The starting design is a 67-residue helical minibinder that rests its second and third helices against acidic loops of an immunity 22 family protein from Priestia koreensis. Every structure here is a prediction, and every verdict reflects computation rather than measured affinity.

Target: MEKQGVVSIWLGTFASTQLLDEYTFISYDEEDDIKAPFFQDFRIDLLDVDDDFMEKEKIEKPSSSLSELLEGVSYDDIIVPQLNSTHLKRSYNTIILLYNYDYKERLRSVGNVDFIAAVHYK

Starting design: NSLLTEKEEADLDETEAAARAGMFSPRVERIIREIRRAQRNGEGVSPKLHFYLRLIMRRLRELRAQQ

Computed backbone of the complex, before any changes:
């Protein structure tokens, strides 16, 4: 659901930045209904999200450390300390952040992408 | 960018009426106003805004079906 000052955080594993871009892409010109793989997989209502407020990145060196994975995102000095008690069970090479969105769905994992947390960034 | 079709103009009219009736959130109301502004400017409506019009119409049909 749309919620100002909240960021929802996913971690994932992608072989390339191109595959991440394809996964997070939203098709606006399709004859069929919406093609938005990430948003469809996680049941995210696009009317609740401003996709200009998405941060996504594939990093070169996989990590199981949230502080390493989230280094350099907007508001990392506010976000990272809130996740100090969060323990990752595997390594990831990808971050996906949706700002001003509070993920409330029970579905937490699809393929190689896991929902981790929603935290305040303001 | 392309101007709204006749069908899309009718859809926009309908979403504006539903917004005045209080059927939508403030965010959806802002999107509807943005679409109207883009259409009035005559430079065309972006693919993103055409897409949002379709989503809002789907939301409206769902809301009406629940009544």
């Amino acid at each position: 659901m749309e919620k100002q000052g909240v960021v929802s955080i996913w971690l994932g594993t992608f072989a390339s930045t191109q595959l991440l871009d394809e996964y997070t892409f939203i098709s606006y010109d399709e004859e069929d209904d919406i093609k938005a793989p990430f948003f469809q997989d996680f049941r995210i209502d696009l009317l609740d999200v401003d996709d200009d407020f998405m941060e996504k990145e594939k990093i070169e060196k996989p990590s199981s450390s949230l502080s390493e994975l989230l280094e350099g995102v907007s508001y990392d000095d506010i976000i990272v300390p809130q996740l100090n008690s969060t323990h990752l069970k595997r390594s990831y090479n990808t971050i996906i952040l949706l700002y001003n969105y509070d993920y409330k769905e029970r579905l937490r994992s699809v393929g190689n992408v896991d929902f981790i947390a929603a935290v305040h960034y303001k | 960018n392309s101007l709204l079709t006749e069908k899309e103009e009718a859809d926009l009219d309908e979403t504006e009426a539903a917004a005045r009736a209080g059927m939508f959130s403030p965010r959806v109301e802002r999107i509807i106003r943005e679409i109207r502004r883009a259409q009035r400017n005559g430079e065309g409506v972006s693919p993103k805004l055409h897409f949002y019009l379709r989503l809002i119409m789907r939301r409206l049909r769902e809301l009406r079906a629940q009544q």

From helix 2, binder Arg27 reaches target Glu2 and Asp50 and hydrogen bonds to the backbone of Leu47 and Val49. On helix 3, binder Lys48 lies against target Tyr28 and forms salt bridges with Asp50, Asp51 and Asp52, while binder Arg59 pairs with target Asp45. Binder Phe51 meets target Tyr28, Ile34 and Leu46, and binder Tyr52, Leu55, Ile56 and Arg59 gather around target Leu47. Each variant mutates the running best, initially this design.

T5D, E8Q and G44L change two loop residues and one in helix 1, none in steady contact with the target. The prediction flags them as a possible no-op for affinity, and they are not kept. The new side chains also stay clear, which probably explains this, although binder Val28 now touches target Leu47.

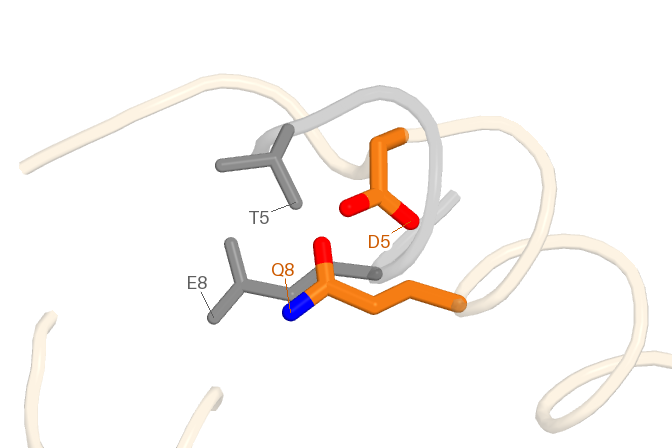
T5D and E8Q, with old side chains gray and new ones orange; target residues, blue in the close-ups, are too distant to appear. In every panel, a dashed line is a polar contact in that particular model; the text follows the consensus of the predictions, so the two can differ.

K48E, F51Y and R59E alter helix 3 where it meets the target's aspartates and its Tyr28, Ile34 and Leu46 patch. Judged against the running best, they confer diminished predicted binding. No reliable pose emerges. Two charge reversals facing acidic loops are the likely cause, though the tyrosine's effect cannot be separated.

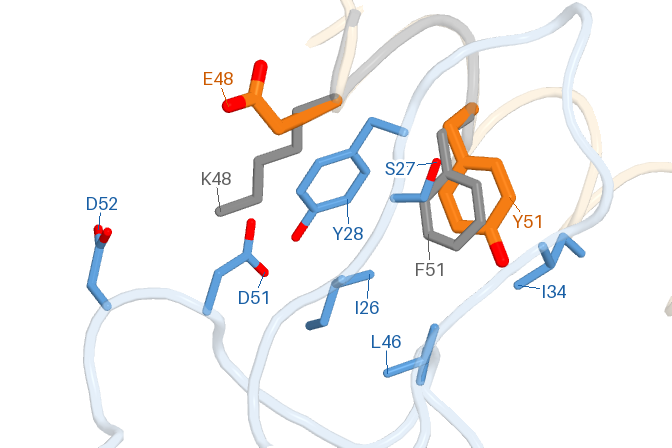
F51Y and K48E near target Tyr28, Ile34, Leu46, Asp51 and Asp52.

P26D, R27Y and Y52I replace a proline with no steady contact, the arginine beside target Glu2 and Asp50, and a tyrosine on target Leu47. This binder is predicted to be a far stronger hit and becomes the running best. Binder Asp26 and Tyr27 both hydrogen bond to target Glu2 through their backbones, and the ring lies against target Val49 and Asp50. Binder Ile52 only grazes the target, but Ser25 and Val28 join the interface. Unlike proline, aspartate has a backbone NH to donate, which may outweigh its repulsion from Glu2.

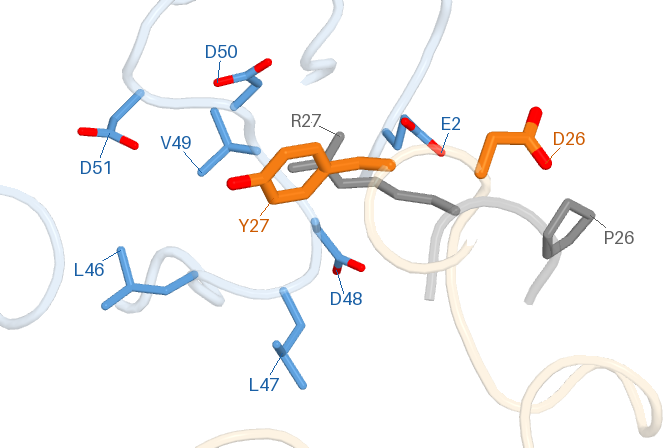
R27Y and P26D beside target Glu2, Leu47, Val49 and Asp50.

The next variant pairs G44L, in a loop off the interface, with F51G, which removes the ring touching target Ile26, Tyr28, Ile34 and Leu46. The predicted verdict is an improved binder, and both are kept. Binder Gly51 scarcely reaches the target, Leu44 makes no steady contact, and Lys48 loses its bridge to target Asp50. The contacts do not explain the gain. G44L appeared earlier without benefit, which hints that losing the ring helps.

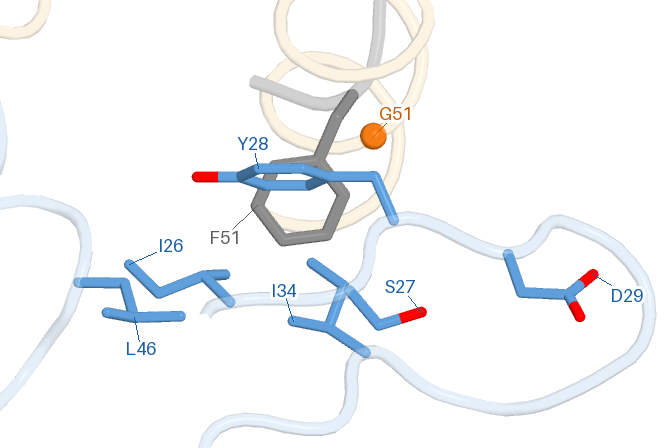
F51G opposite target Ile26, Tyr28, Ile34 and Leu46.

R20K changes a helix 1 residue away from the target, and I56A trims a side chain resting on target Leu47. The model flags a possible affinity gain, and both carry forward. Binder Ala56 only brushes Leu47, but binder Phe24 now meets it, Ile52 meets target Tyr28, and Lys48 regains target Asp50. A smaller residue may let its neighbours settle closer.

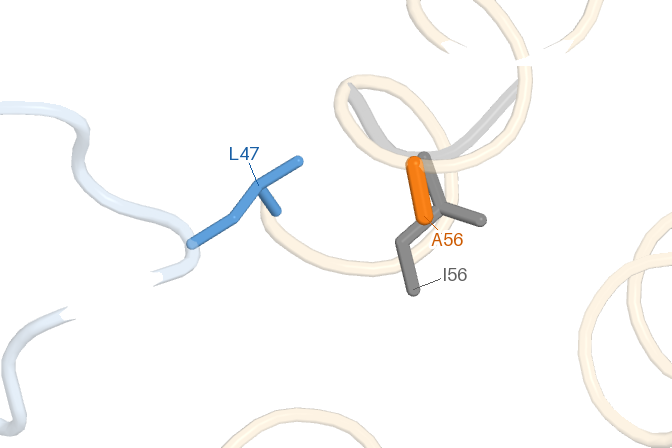
I56A next to target Leu47.

D26E and Y27R change the helix 2 residues whose backbones bond to target Glu2, including the ring on Val49 and Asp50. Against the running best, they confer greatly diminished predicted binding. The model cannot place the variant with confidence. Arginine would seem to suit an acidic surface, but the ring's fit may matter more, and the longer glutamate could worsen repulsion from Glu2.

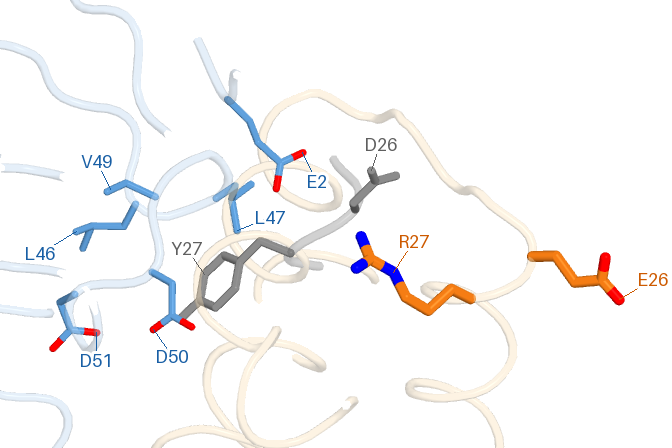
Y27R and D26E overlaid on the earlier pose, near target Glu2, Val49 and Asp50.

K48M replaces the lysine between target Tyr28 and Asp50 to Asp52, and A56I enlarges the alanine near target Leu47. This binder is a far weaker predicted hit, with no dependable pose. Methionine keeps a long, flexible chain but cannot form salt bridges, and isoleucine may bring back crowding.

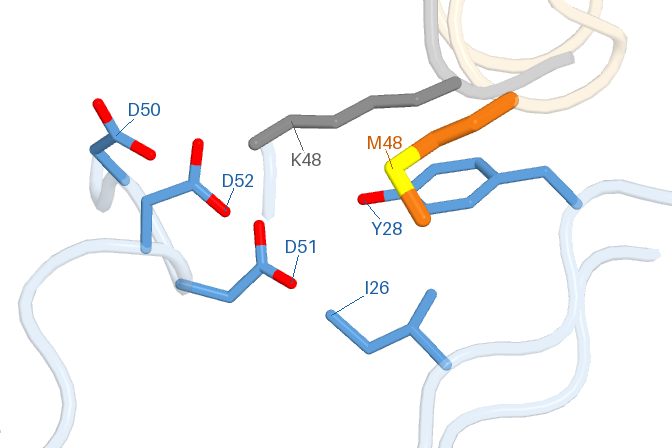
K48M overlaid on the earlier pose, near target Tyr28, Asp50, Asp51 and Asp52.

Y27R again exchanges the ring on target Val49 and Asp50, now with P47R at a helix 3 proline that skims target Tyr28 and Asp29. The predicted verdict is a badly impaired binder. Its placement is uncertain, but extra positive charge is evidently not enough, and the recurrence of Y27R casts suspicion on losing the ring.

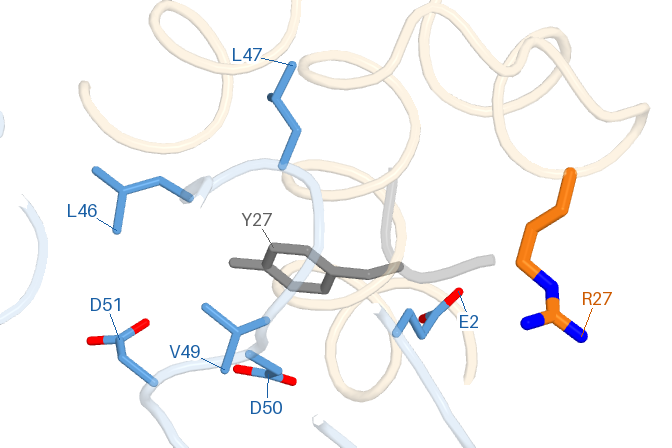
Y27R overlaid on the earlier pose, near target Glu2, Val49 and Asp50.

K48E reverses the charge facing target Asp50 to Asp52, and I52L reshapes a side chain on target Tyr28. The prediction flags a possible large affinity loss. Both new residues still touch Tyr28, but the salt bridges vanish and binder Glu48 sits close to target Asp51. With the packing preserved, charge is the likelier explanation.

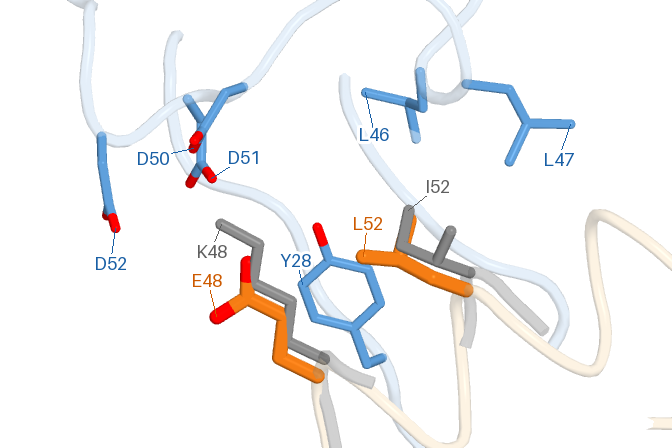
K48E and I52L near target Tyr28, Asp50, Asp51 and Asp52.

D26Y, P47N and K48H change the aspartate beside target Glu2, the proline near Tyr28 and the salt-bridging lysine. Judged against the running best, they sharply diminish predicted binding. Binder Tyr26 keeps the backbone bond to Glu2, and Asn47 hardly touches the target. Binder His48 retains target Tyr28, while Ile52 loses it. Histidine is short and mostly neutral, and its lack of salt bridges probably contributes.

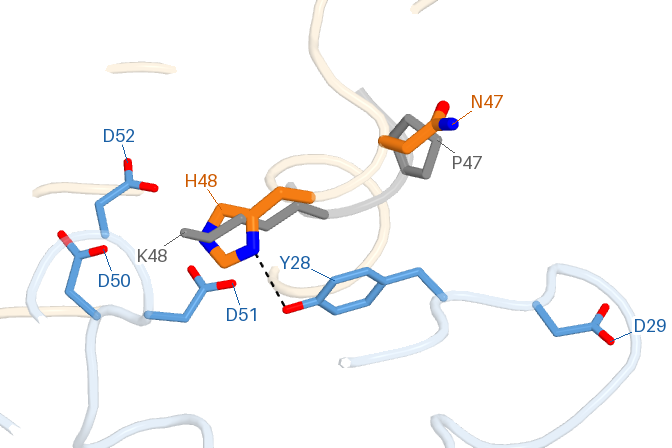
K48H and P47N near target Tyr28, Asp29 and Asp50 to Asp52.

S25K replaces the loop serine that touches target Glu2 and bonds to the Leu47 backbone, while R58A removes a helix 3 hydrogen bond to the target Asp32 backbone. The binder is modelled as a far weaker hit and finds no convincing pose. Either lost bond could matter, and lysine may be too long for the serine's place.

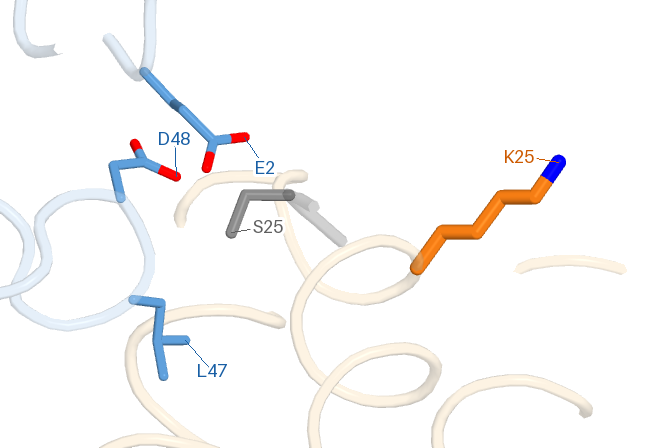
S25K overlaid on the earlier pose, near target Glu2, Leu47 and Asp48.

F24Q, K48H and L55V alter the loop ring on target Leu47, the lysine at the aspartate cluster, and the leucine spanning target Ile34, Leu46 and Leu47. The computed verdict is a severely impaired binder, whose position is unresolved. Hydrophobic cover and positive charge are reduced together, so no one mutation can be blamed.

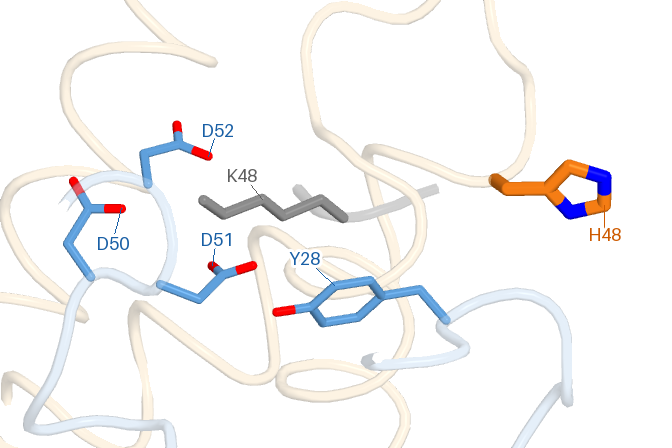
K48H overlaid on the earlier pose, near target Tyr28 and Asp50 to Asp52.

L55F, R58K and R59I change helix 3 residues that engage the target's Ile34, Leu46 and Leu47 patch, Asp32 backbone and Asp45, respectively. The model flags a possible steep drop in affinity and offers no trustworthy pose. Isoleucine cannot pair with Asp45, lysine has less reach than arginine, and phenylalanine may overfill the patch.

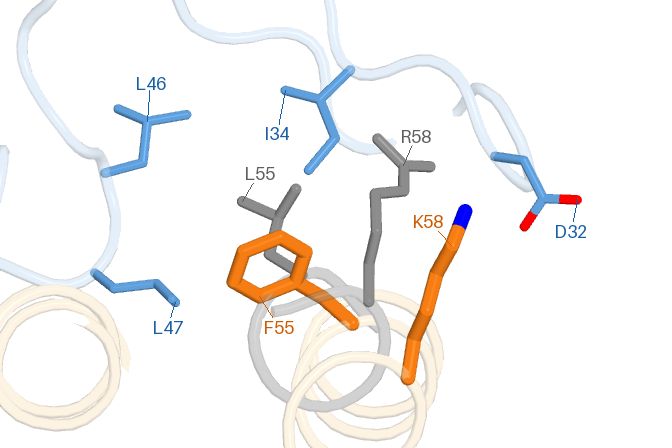
L55F and R58K overlaid on the earlier pose, near target Asp32, Ile34, Leu46 and Leu47.

I52Q puts a polar residue at the contact with target Tyr28, and A56L adds bulk at the edge of target Leu47. Relative to the running best, they confer much poorer predicted binding. Both new side chains touch those partners, yet binder Phe24 loses target Leu47 and Lys48 loses target Asp50. These contacts arrived when position 56 shrank, suggesting that bulk there displaces useful neighbours.

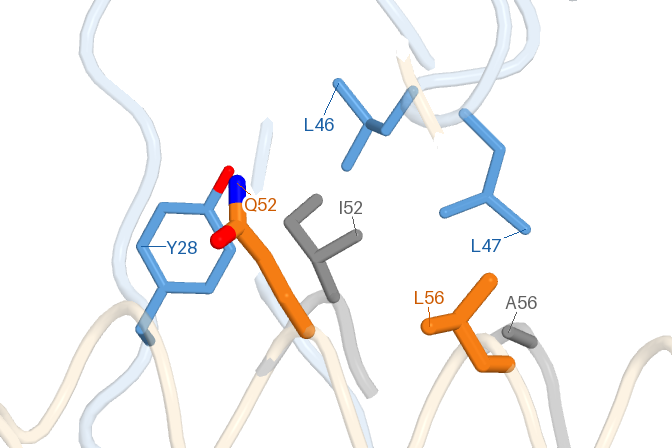
I52Q and A56L near target Tyr28, Leu46 and Leu47.

K7E in helix 1 and H50K in helix 3 change residues with no steady target contact. This binder is a stronger predicted hit and becomes the running best. Neither new residue engages the target, though binder Arg54 shifts its hydrogen bond from the backbone of target Tyr28 to that of Asp29. Lys50 might complement the acidic surface from a distance, but the contacts give no clear reason.

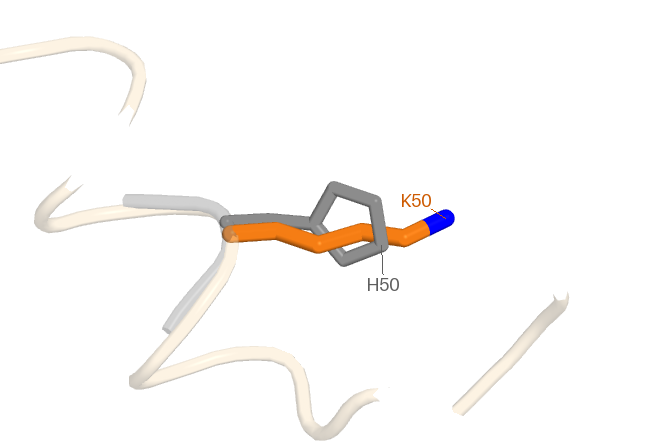
H50K, with no target residue near enough to be drawn.

D26P and Y27R restore the original residues where helix 2 bonds to target Glu2 and covers Val49 and Asp50. The predicted verdict is a greatly impaired binder. Binder Arg27 keeps the Glu2 bond and contacts target Asp48 through Asp50, but Pro26 cannot donate its bond. Binder Arg30 trades target Asp50 for Glu2, Ser25 slips off Glu2, and Ile52 leaves target Tyr28. This supports the Asp26 and Tyr27 pair as a source of the earlier gain.

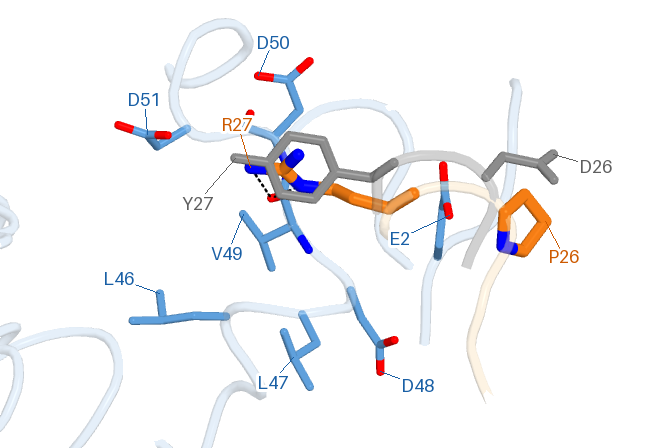
Y27R and D26P beside target Glu2 and Leu47 to Asp50.

L55F and R59T replace the leucine on target Ile34, Leu46 and Leu47 and the arginine paired with target Asp45. The prediction flags a possible major affinity loss, with no settled pose. Binder Arg58 is untouched this time, so the bulkier ring, the missing salt bridge or both appear sufficient.

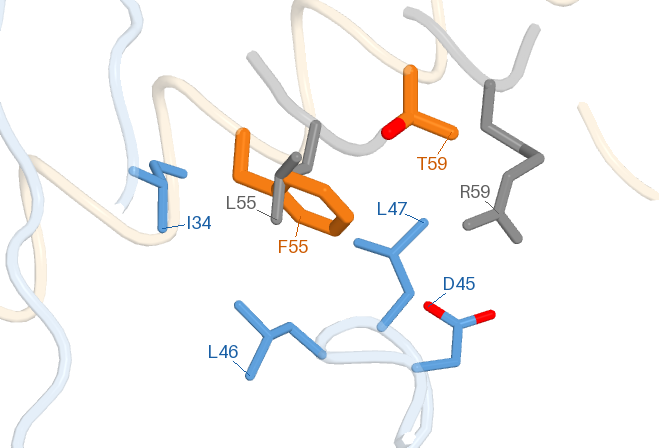
L55F and R59T overlaid on the earlier pose, near target Ile34, Asp45, Leu46 and Leu47.

F24W, V28E and L55F all change side chains that touch target Leu47. Judged against the running best, they confer far weaker predicted binding, and the docking is uncertain. Two larger rings and a carboxylate probably suit this close hydrophobic contact poorly, especially amid acidic loops.

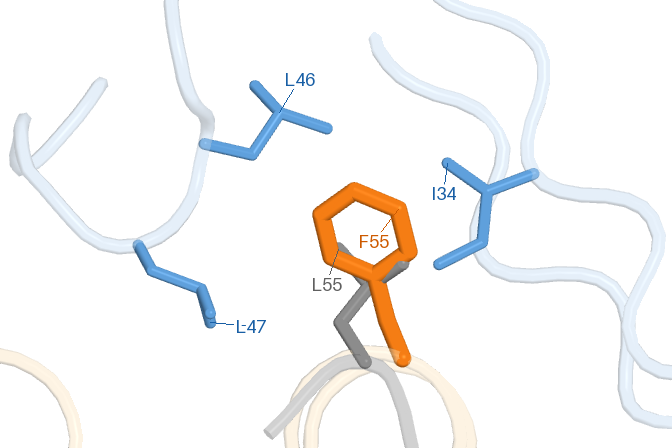
L55F overlaid on the earlier pose, near target Ile34, Leu46 and Leu47.

V28M and A56I enlarge a helix 2 residue resting on target Leu47 and a helix 3 residue just short of it. This binder is predicted to be a far weaker hit. Binder Met28 keeps the contact and Ile56 hardly adds any, while Phe24 loses Leu47 and Ser25 loses both its backbone bond there and its contact with target Glu2. Both mutations are hydrophobic, so crowding is the likely problem.

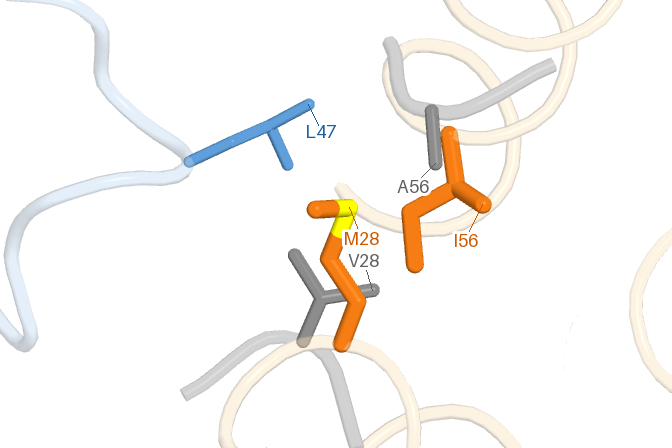
V28M and A56I around target Leu47.

The overall best is the K7E and H50K variant, which also carries R20K, P26D, R27Y, G44L, F51G, Y52I and I56A. It has a confidently modelled interface and is predicted to bind far better than the start.

Final design: NSLLTEEEEADLDETEAAAKAGMFSDYVERIIREIRRAQRNGELVSPKLKGILRLAMRRLRELRAQQ

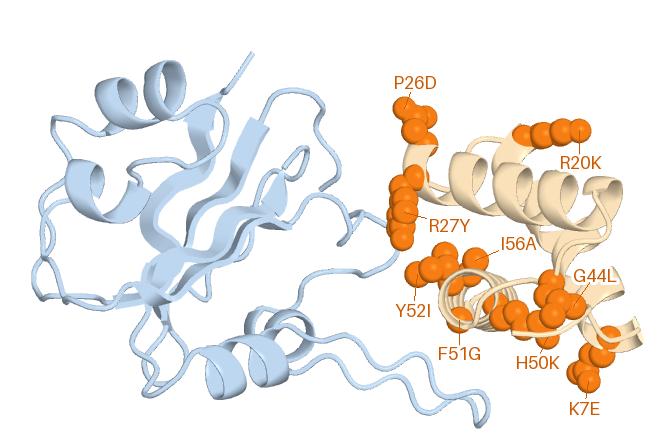
The final complex, with the target pale blue, the binder pale orange and side chains that differ from the start as orange spheres.

For this target, the predictions favor a snug hydrophobic collar around its Leu47, made from binder Phe24, Val28 and Leu55, with Ile52 against target Tyr28 and small residues at binder positions 51 and 56. At the start of helix 2, they favor Ser25 bonding to the target Leu47 backbone, backbone donors at 26 and 27 for target Glu2, and a tyrosine at 27 over target Val49 and Asp50.

Around that core they favor long, basic side chains: binder Lys48 for target Asp50 to Asp52, Arg30 for Asp50, Arg54 and Arg58 near Asp32, and Arg59 for Asp45. Because mutations always came in groups, individual roles remain inferences. The changes to avoid, on these predictions, are neutral or acidic residues at binder positions 48 and 59, proline at 26, arginine at 27, and extra bulk around target Leu47.